Q: The target is the pyruvate dehydrogenase E1 component subunit beta from Dikarya: MFLENELLYGESFPLSEEAASPDFVIPIGKAKIEREGTDVSVISHTRNLLFCLEAAKVVKEKYGVSVEVLNLRSIKPLDLDAIFATIKKTGHAITVEAGFPGFGVGSEICAQVMESEAFDYLDAPMERITGCEVPTPYAKSLEDFAFPDTPTVVRGIEKVLSLGEWA

The starting minibinder is: MSLDELLQLVRRLEEMMKQKGANDPEVRRFFRRVLRLIFPFIRKYEWSGDGDPEDVERYRRIYRRYRRILKEYRRQRERQ

In silico complex, binder last:
Amino acid sequence: MFLENELLYGESFPLSEEAASPDFVIPIGKAKIEREGTDVSVISHTRNLLFCLEAAKVVKEKYGVSVEVLNLRSIKPLDLDAIFATIKKTGHAITVEAGFPGFGVGSEICAQVMESEAFDYLDAPMERITGCEVPTPYAKSLEDFAFPDTPTVVRGIEKVLSLGEWA
Amino acid sequence: MSLDELLQLVRRLEEMMKQKGANDPEVRRFFRRVLRLIFPFIRKYEWSGDGDPEDVERYRRIYRRYRRILKEYRRQRERQ
């Protein structure tokens, strides 16, 4: 089978290097827990993690809620094992990403969770937080569409835990 | 689907768990069906604020029963 190396660069690396010593194996595509938590998982990547970590502090102070923040670090491939593990641990999850609903990795994450053993551990539906929560006709700039902010992440956490406005 | 139908599903799940246990494949398939069906009710009664007060109270009673079953389901599966 002729496969282009660039098509499989991330996946081929681990498969082709399994016989290599541990010193030469790089864990590409592995997520990182930036903040340990037990009540809800916030799954995100890139600069949005700053808003997620700030939101985690806000809800801890406001409700005593323990937020786990999972940094995907890579969206291709997704670290599904880490995603499933954090959902099994907390029972509640949101994804946080820039962009329009339905065009980000959050949709794939939700679909993969629904088809996995992790789905059995959800206490409530997952929510996808994007920069497009403001109705499109009322958006004033591309930044209003593109990036969530700390208050938006806080509201997402409140929603899936049935707190604040959703109590 | 109505709250009465949801209650019937929750009662059936509880009965199936008592008879067969949470590790039975049929029980797991039925649990996952109930889980998918209860999420729209969470969205309606907890997240959107839809429904009159009487329905909200009926939902809350059904949900508490479901939560007890859910905890027992997970406990039994962790013992494997």
């Amino acid at each position: 089978m002729f496969l282009e190396n660039e098509l499989l660069y991330g996946e081929s690396f681990p498969l082709s290097e399994e016989a290599a010593s541990p010193d030469f194996v790089i864990p590409i595509g592995k997520a990182k827990i930036e903040r340990e938590g037990t009540d809800v998982s916030v799954i995100s990547h890139t600069r949005n993690l700053l808003f997620c970590l700030e939101a985690a502090k806000v809800v801890k102070e406001k409700y005593g809620v323990s937020v786990e923040v999972l940094n995907l670090r890579s969206i291709k491939p997704l670290d599904l094992d880490a995603i499933f593990a954090t959902i099994k641990k907390t029972g509640h999850a949101i994804t946080v990403e820039a962009g329009f609903p339905g065009f980000g990795v959050g949709s794939e994450i939700c679909a993969q969770v629904m088809e996995s053993e992790a789905f059995d551990y959800l206490d409530a539906p997952m929510e996808r937080i994007t920069g497009c929560e403001v109705p499109t006709p009322y958006a004033k700039s591309l930044e209003d569409f593109a990036f969530p902010d700390t208050p938006t992440v806080v509201r997402g956490i409140e929603k899936v835990l049935s707190l604040g406005e959703w109590a | 689907m109505s709250l009465d139908e949801l209650l019937q599903l929750v009662r059936r799940l509880e009965e199936m768990m008592k008879q067969k246990g949470a590790n039975d494949p049929e029980v797991r398939r039925f649990f996952r069906r109930v889980l998918r069906l209860i999420f729209p009710f969470i969205r309606k009664y907890e997240w959107s604020g839809d429904g009159d007060p009487e329905d909200v109270e009926r939902y809350r009673r059904i949900y508490r029963r479901y939560r007890r079953i859910l905890k027992e389901y997970r406990r039994q599966r962790e013992r494997q």

A: All structures and binding outcomes here are computed predictions, not laboratory measurements.

Q: The first variant changes the binder's third helix: Leu70→Arg + Glu78→Asp. Leu70 grazes target Asp120 and Asp123, and Glu78 has no stable contact. What happens?

A: It is a predicted gain and becomes the template, the design that further changes build on. Arg70 forms a salt bridge with target Asp123 as binder Arg67 loses its own, and Asp78 hydrogen-bonds to target Tyr121. A positive side chain plausibly suits this acidic patch, though either change could be responsible.

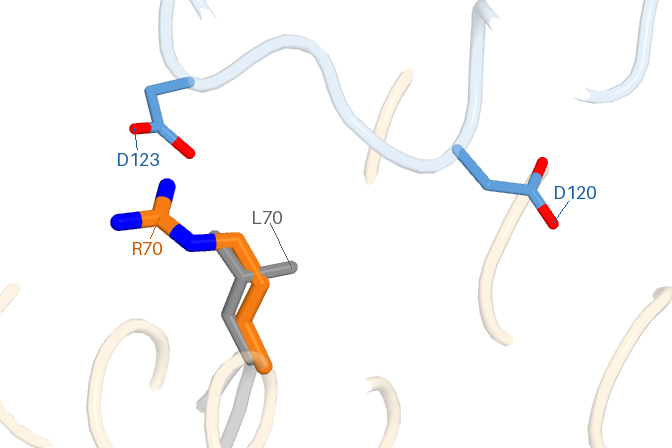
Leu70→Arg beside target Asp120 and Asp123, with the old side chain gray, the new one orange and target residues blue. Only one of the repeated predictions is pictured each time, with dashes for its possible hydrogen bonds; the discussion ignores those that don't recur across predictions.

Q: And Arg43→Glu + Tyr73→Trp? Arg43, in helix 2, rests on target Pro125 and pairs with Glu127; Tyr73 hydrogen-bonds to target Asp120.

A: This is a poorer predicted binder. Glu43 keeps the Pro125 contact without the salt bridge, and Trp73 only brushes Asp120. Other contacts shift too, including a lost bond from binder Glu46 to target Ser162, so the cause is unclear.

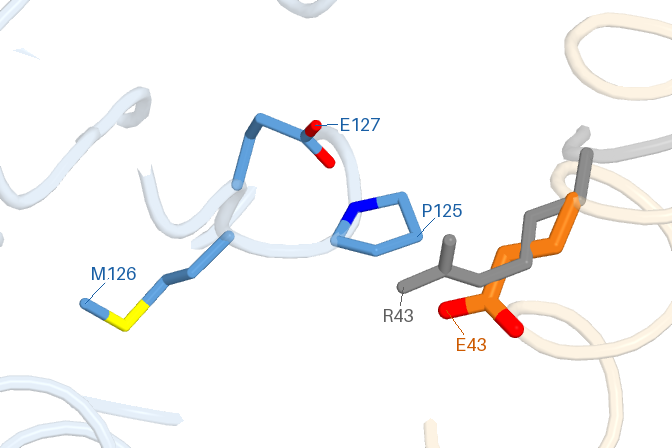
Arg43→Glu with target Pro125, Met126 and Glu127.

Q: What about Phe39→Tyr + Tyr73→Leu? Phe39 sits against target Phe119, Leu122, Ala124 and Pro125, while Tyr73 bonds to Asp120.

A: The predicted loss is large, with no reliable bound arrangement. An added hydroxyl may fit that nonpolar patch badly, and leucine cannot make Tyr73's hydrogen bond.

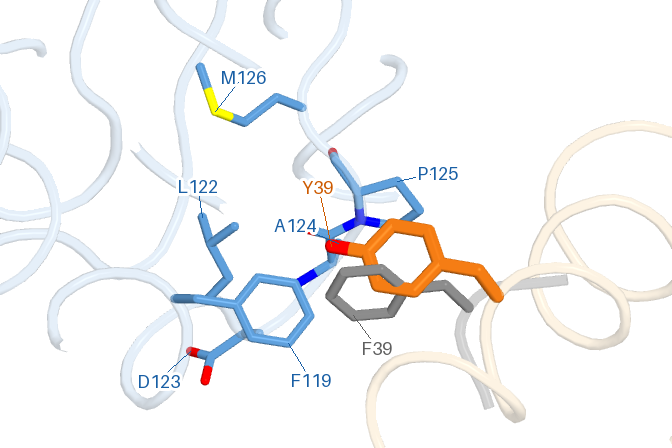
Phe39→Tyr overlaid on the template's pose, near target Phe119, Leu122, Ala124 and Pro125.

Q: Next is Arg36→Leu + Trp47→Leu. Arg36 leans on target Phe119. Trp47 touches target Pro125, Glu127, Lys159, Val160 and Trp166, with backbone-mediated hydrogen bonds to Lys159 and Trp166.

A: That gives a much poorer predicted binder, whose placement is uncertain. Leucine probably cannot span the surface that tryptophan covers, although losing Arg36 may also count.

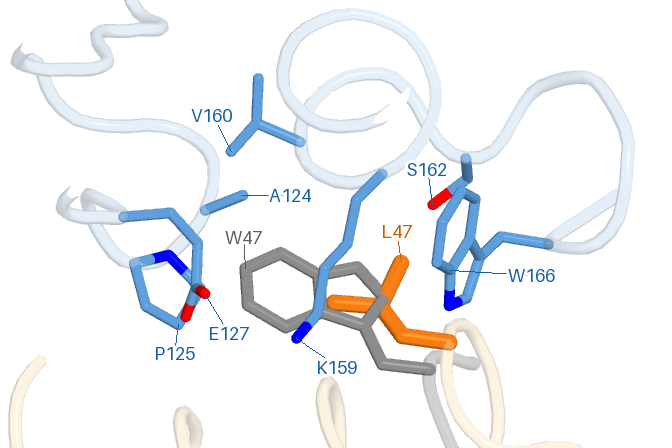
Trp47→Leu overlaid on the template's pose, near target Pro125, Lys159, Val160 and Trp166.

Q: How does Arg32→Lys + Phe39→Ala fare? Arg32 bonds to the target backbone at Met114 and Ser116, touches Phe119 and forms a salt bridge with Asp120. Phe39 covers the nonpolar patch.

A: It brings a large predicted loss and no trustworthy complex. Lysine keeps the charge but lacks arginine's forked array of hydrogen-bond donors, while alanine removes the ring. Either could be costly.

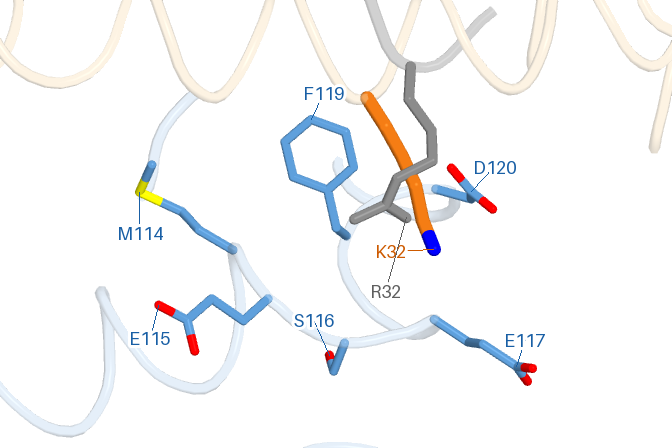
Arg32→Lys with target Met114, Ser116, Phe119 and Asp120.

Q: Consider Phe39→Leu + Trp47→His, at the two aromatics flanking target Pro125.

A: The variant is a far poorer predicted binder and finds no convincing position. Both replacements are smaller, so reduced nonpolar coverage is a likely explanation.

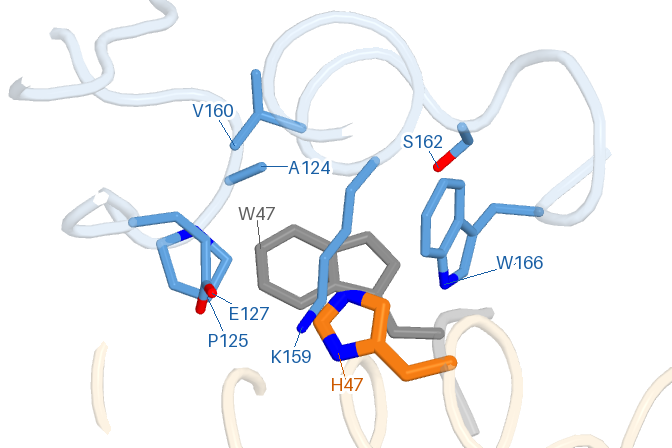
Trp47→His overlaid on the template's pose, near target Pro125, Val160 and Trp166.

Q: What follows from Tyr73→His + Arg74→Phe? Tyr73 bonds to target Asp120. Arg74 bonds to the backbone of Asp120, Tyr121 and Leu122, lies against Tyr121 and pairs with Asp123.

A: A large predicted loss follows, leaving the binding geometry unresolved. Phenylalanine offers neither charge nor side-chain donors, so it presumably dismantles Arg74's network; histidine's share is unknown.

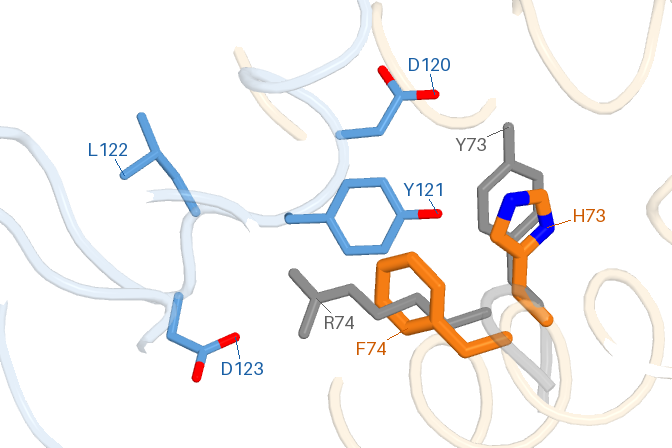
Tyr73→His + Arg74→Phe overlaid on the template's pose, near target Asp120 through Asp123.

Q: And Arg28→His + Leu35→Gln? Arg28 has salt bridges to target Glu117 and Asp120, and Leu35 contacts Phe119 and Asp120.

A: This is a better predicted binder, and the template now includes both changes. His28 hardly reaches Asp120, but Gln35 stays against Phe119 and hydrogen-bonds to the target backbone at Phe119 and Leu122. Satisfying those backbone groups may outweigh the lost salt bridges.

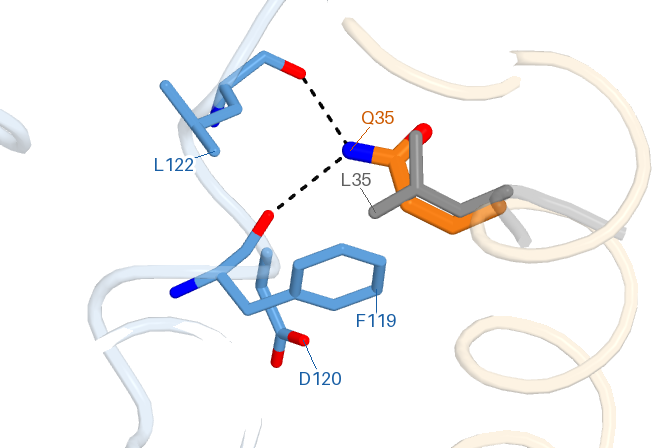
Leu35→Gln with target Phe119, Asp120 and Leu122.

Q: What of Arg32→Trp + Arg70→Ile? These arginines pair with target Asp120 and Asp123 respectively, and Arg32 also bonds to the backbone.

A: The result is a heavy predicted loss, without a dependable bound structure. Two positive charges disappear opposite an acidic surface, which probably hurts.

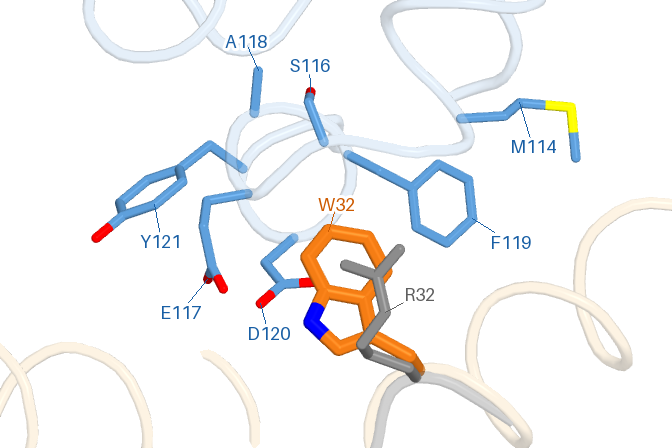
Arg32→Trp overlaid on the template's pose, near target Met114, Ser116 and Asp120.

Q: Take Arg36→Gln + Glu46→Lys. Arg36 lies on target Phe119, and Glu46 hydrogen-bonds to Ser162.

A: It is a much poorer predicted binder that cannot be placed with confidence. Lysine cannot accept a hydrogen bond as glutamate does, and glutamine may cover Phe119 less well.

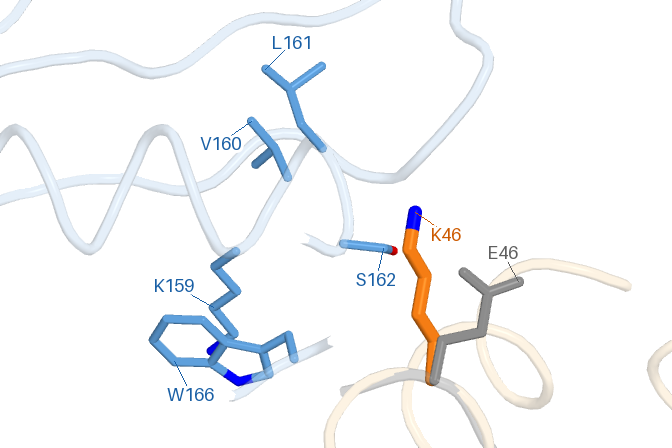
Glu46→Lys overlaid on the template's pose, near target Lys159, Ser162 and Trp166.

Q: How about Gln35→Met + Trp47→His? Gln35 bonds to the target backbone, and Trp47 reaches from target Pro125 to Trp166.

A: Again the predicted loss is large and the arrangement doubtful. Methionine lacks the amide, but His47 appeared in an earlier large loss, so the smaller ring might be enough to explain this one.

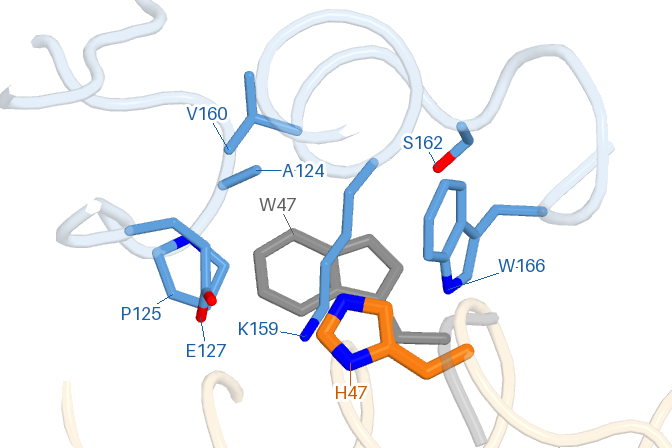
Trp47→His overlaid on the template's pose, beside target Pro125, Lys159 and Trp166.

Q: Now Glu46→Ile + Arg77→Ile. Glu46 bonds to target Ser162, whereas Arg77 has no lasting contact.

A: This makes a far poorer predicted binder, with no settled position. Isoleucine cannot keep the serine bond, and two β-branched residues may also destabilize the binder's helices.

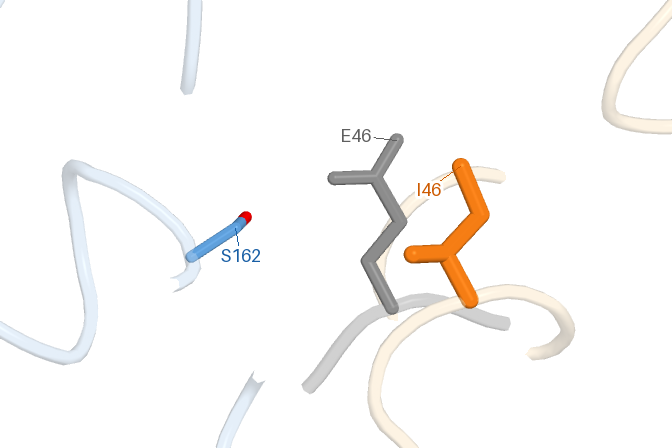
Glu46→Ile overlaid on the template's pose, near target Ser162.

Q: What does Arg32→Met + Glu46→Leu do? Arg32 engages target Met114, Ser116 and Asp120, and Glu46 engages Ser162.

A: It produces a large predicted loss and no credible complex. Nonpolar side chains would forfeit hydrogen bonds at both ends of the interface.

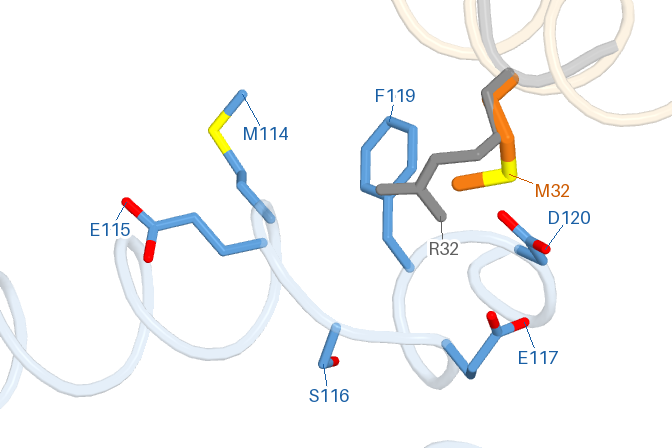
Arg32→Met overlaid on the template's pose, near target Met114, Ser116 and Asp120.

Q: And Gln35→Val + Asp78→Val? Gln35 bonds to the target backbone at Phe119 and Leu122, and Asp78 to Tyr121.

A: The design is a much poorer predicted binder, its location unclear. Valine can supply none of those bonds and is a weak helix former; either effect may contribute.

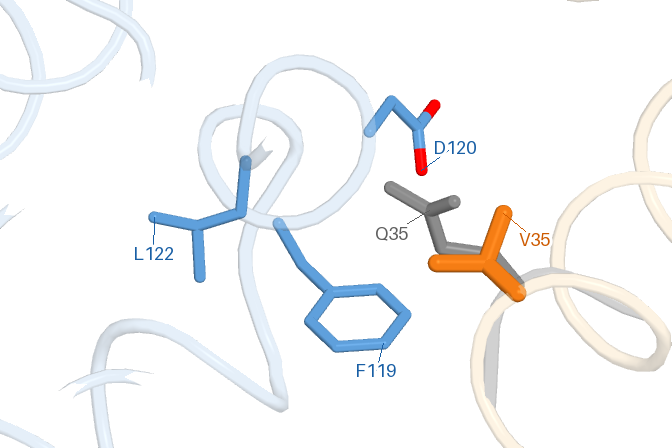
Gln35→Val overlaid on the template's pose, near target Phe119, Asp120 and Leu122.

Q: What about Arg36→Met + Ile42→His? Arg36 rests against target Phe119, and Ile42 against Pro125.

A: There is a large predicted loss. Neither new residue holds a consistent contact, and Glu46's bond to target Ser162 disappears. The contacts do not show which change disturbs the interface.

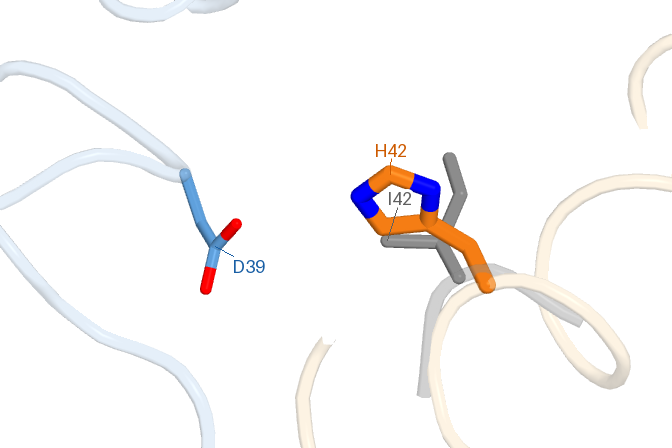
Ile42→His near target Asp39, with the old binder overlaid on the new pose.

Q: Then Ile42→Gln + Arg43→Glu? Both original residues touch target Pro125, and Arg43 pairs with Glu127.

A: The pair yields a predicted gain and joins the template. Gln42 lies against target Ala124 and Pro125 and bonds to the backbone of Asp123. Glu43 still touches Pro125, though its salt bridge and Trp47's contact with Glu127 are gone. Since Glu43 also appeared in a loss, the glutamine is the likelier contributor, but it is never tested alone.

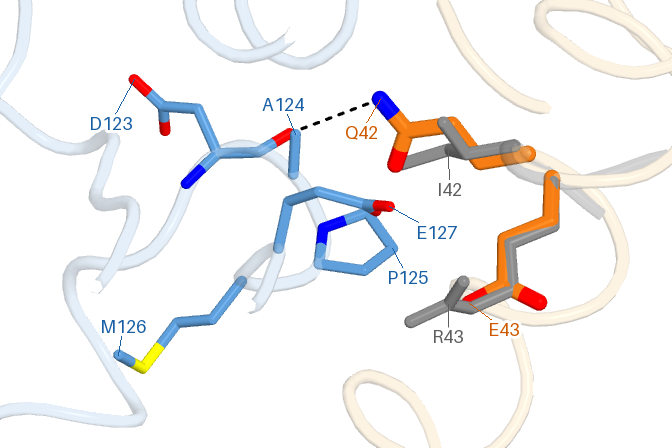
Ile42→Gln + Arg43→Glu with target Asp123 through Glu127.

Q: How does Leu7→Glu + Tyr63→Leu fare? Leu7, in helix 1, makes no regular target contact; Tyr63 bonds to the backbone of target Asp123.

A: Predicted binding is essentially unchanged, so the template stays. Neither replacement engages the target steadily. Tyr63's bond appears dispensable, perhaps because Gln42 also bonds there.

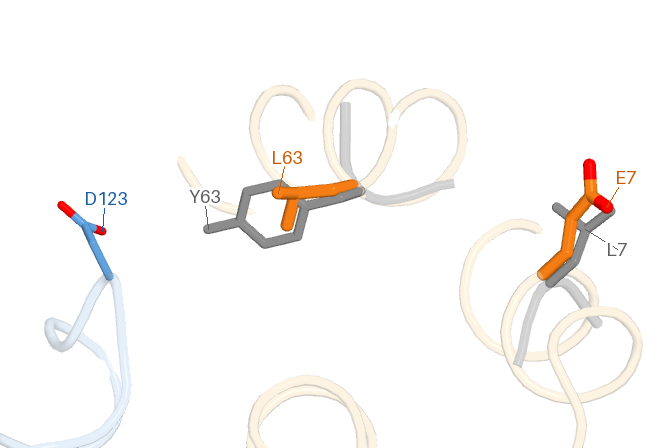
Leu7→Glu + Tyr63→Leu, with target Asp123 shown.

Q: And Arg32→Met + Glu43→Pro? Arg32 contacts target Met114, Ser116, Phe119 and Asp120, and Glu43 touches Pro125.

A: This is a far poorer predicted binder, lacking a reliable bound form. Methionine gives up arginine's polar contacts, and proline probably distorts helix 2.

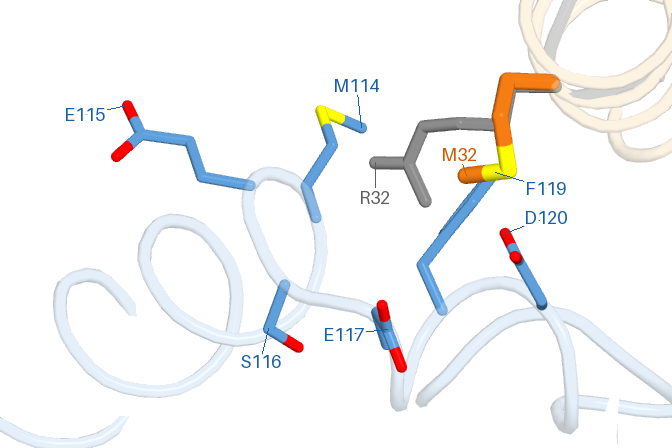
Arg32→Met overlaid on the template's pose, beside target Met114, Ser116, Phe119 and Asp120.

Q: Which design is best overall?

A: The template carrying Arg28→His + Leu35→Gln + Ile42→Gln + Arg43→Glu + Leu70→Arg + Glu78→Asp is a far better predicted binder than the start, with a confidently modelled interface: MSLDELLQLVRRLEEMMKQKGANDPEVHRFFRRVQRLIFPFQEKYEWSGDGDPEDVERYRRIYRRYRRIRKEYRRQRDRQ

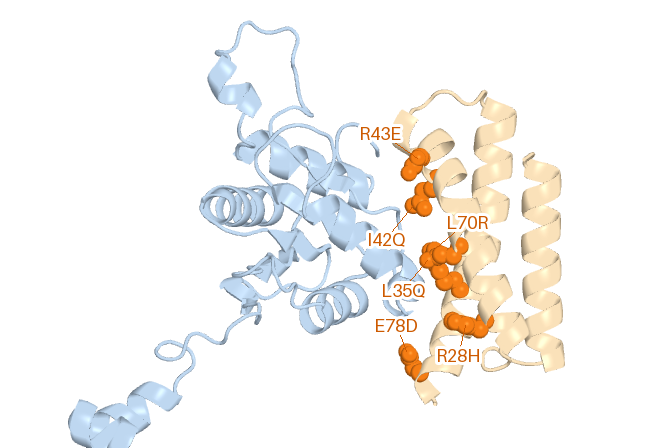
The final complex, with the target pale blue, the binder pale orange and side chains that differ from the start as orange spheres.

Q: What does this target want from a binder?

A: The predictions favor aromatic packing surrounded by polar contacts, supplied by helices 2 and 3. Binder Phe39 covers the target's Phe119, Leu122, Ala124 and Pro125, while Trp47 extends to Val160 and Trp166. Arginines at binder positions 32, 70 and 74 meet target Asp120 and Asp123, and Arg36 lies on Phe119. Glutamines at 35 and 42 combine packing with bonds to the target backbone, while Glu46 and Asp78 bond to target Ser162 and Tyr121.

The predictions disfavor shrinking the aromatics, replacing Tyr73 or those arginines, making the hydrogen-bonding positions nonpolar, and putting proline in helix 2. The salt bridges from binder positions 28 and 43 and the bond from Tyr63 look expendable. Because every variant pairs two changes, each preference for a single position remains an inference.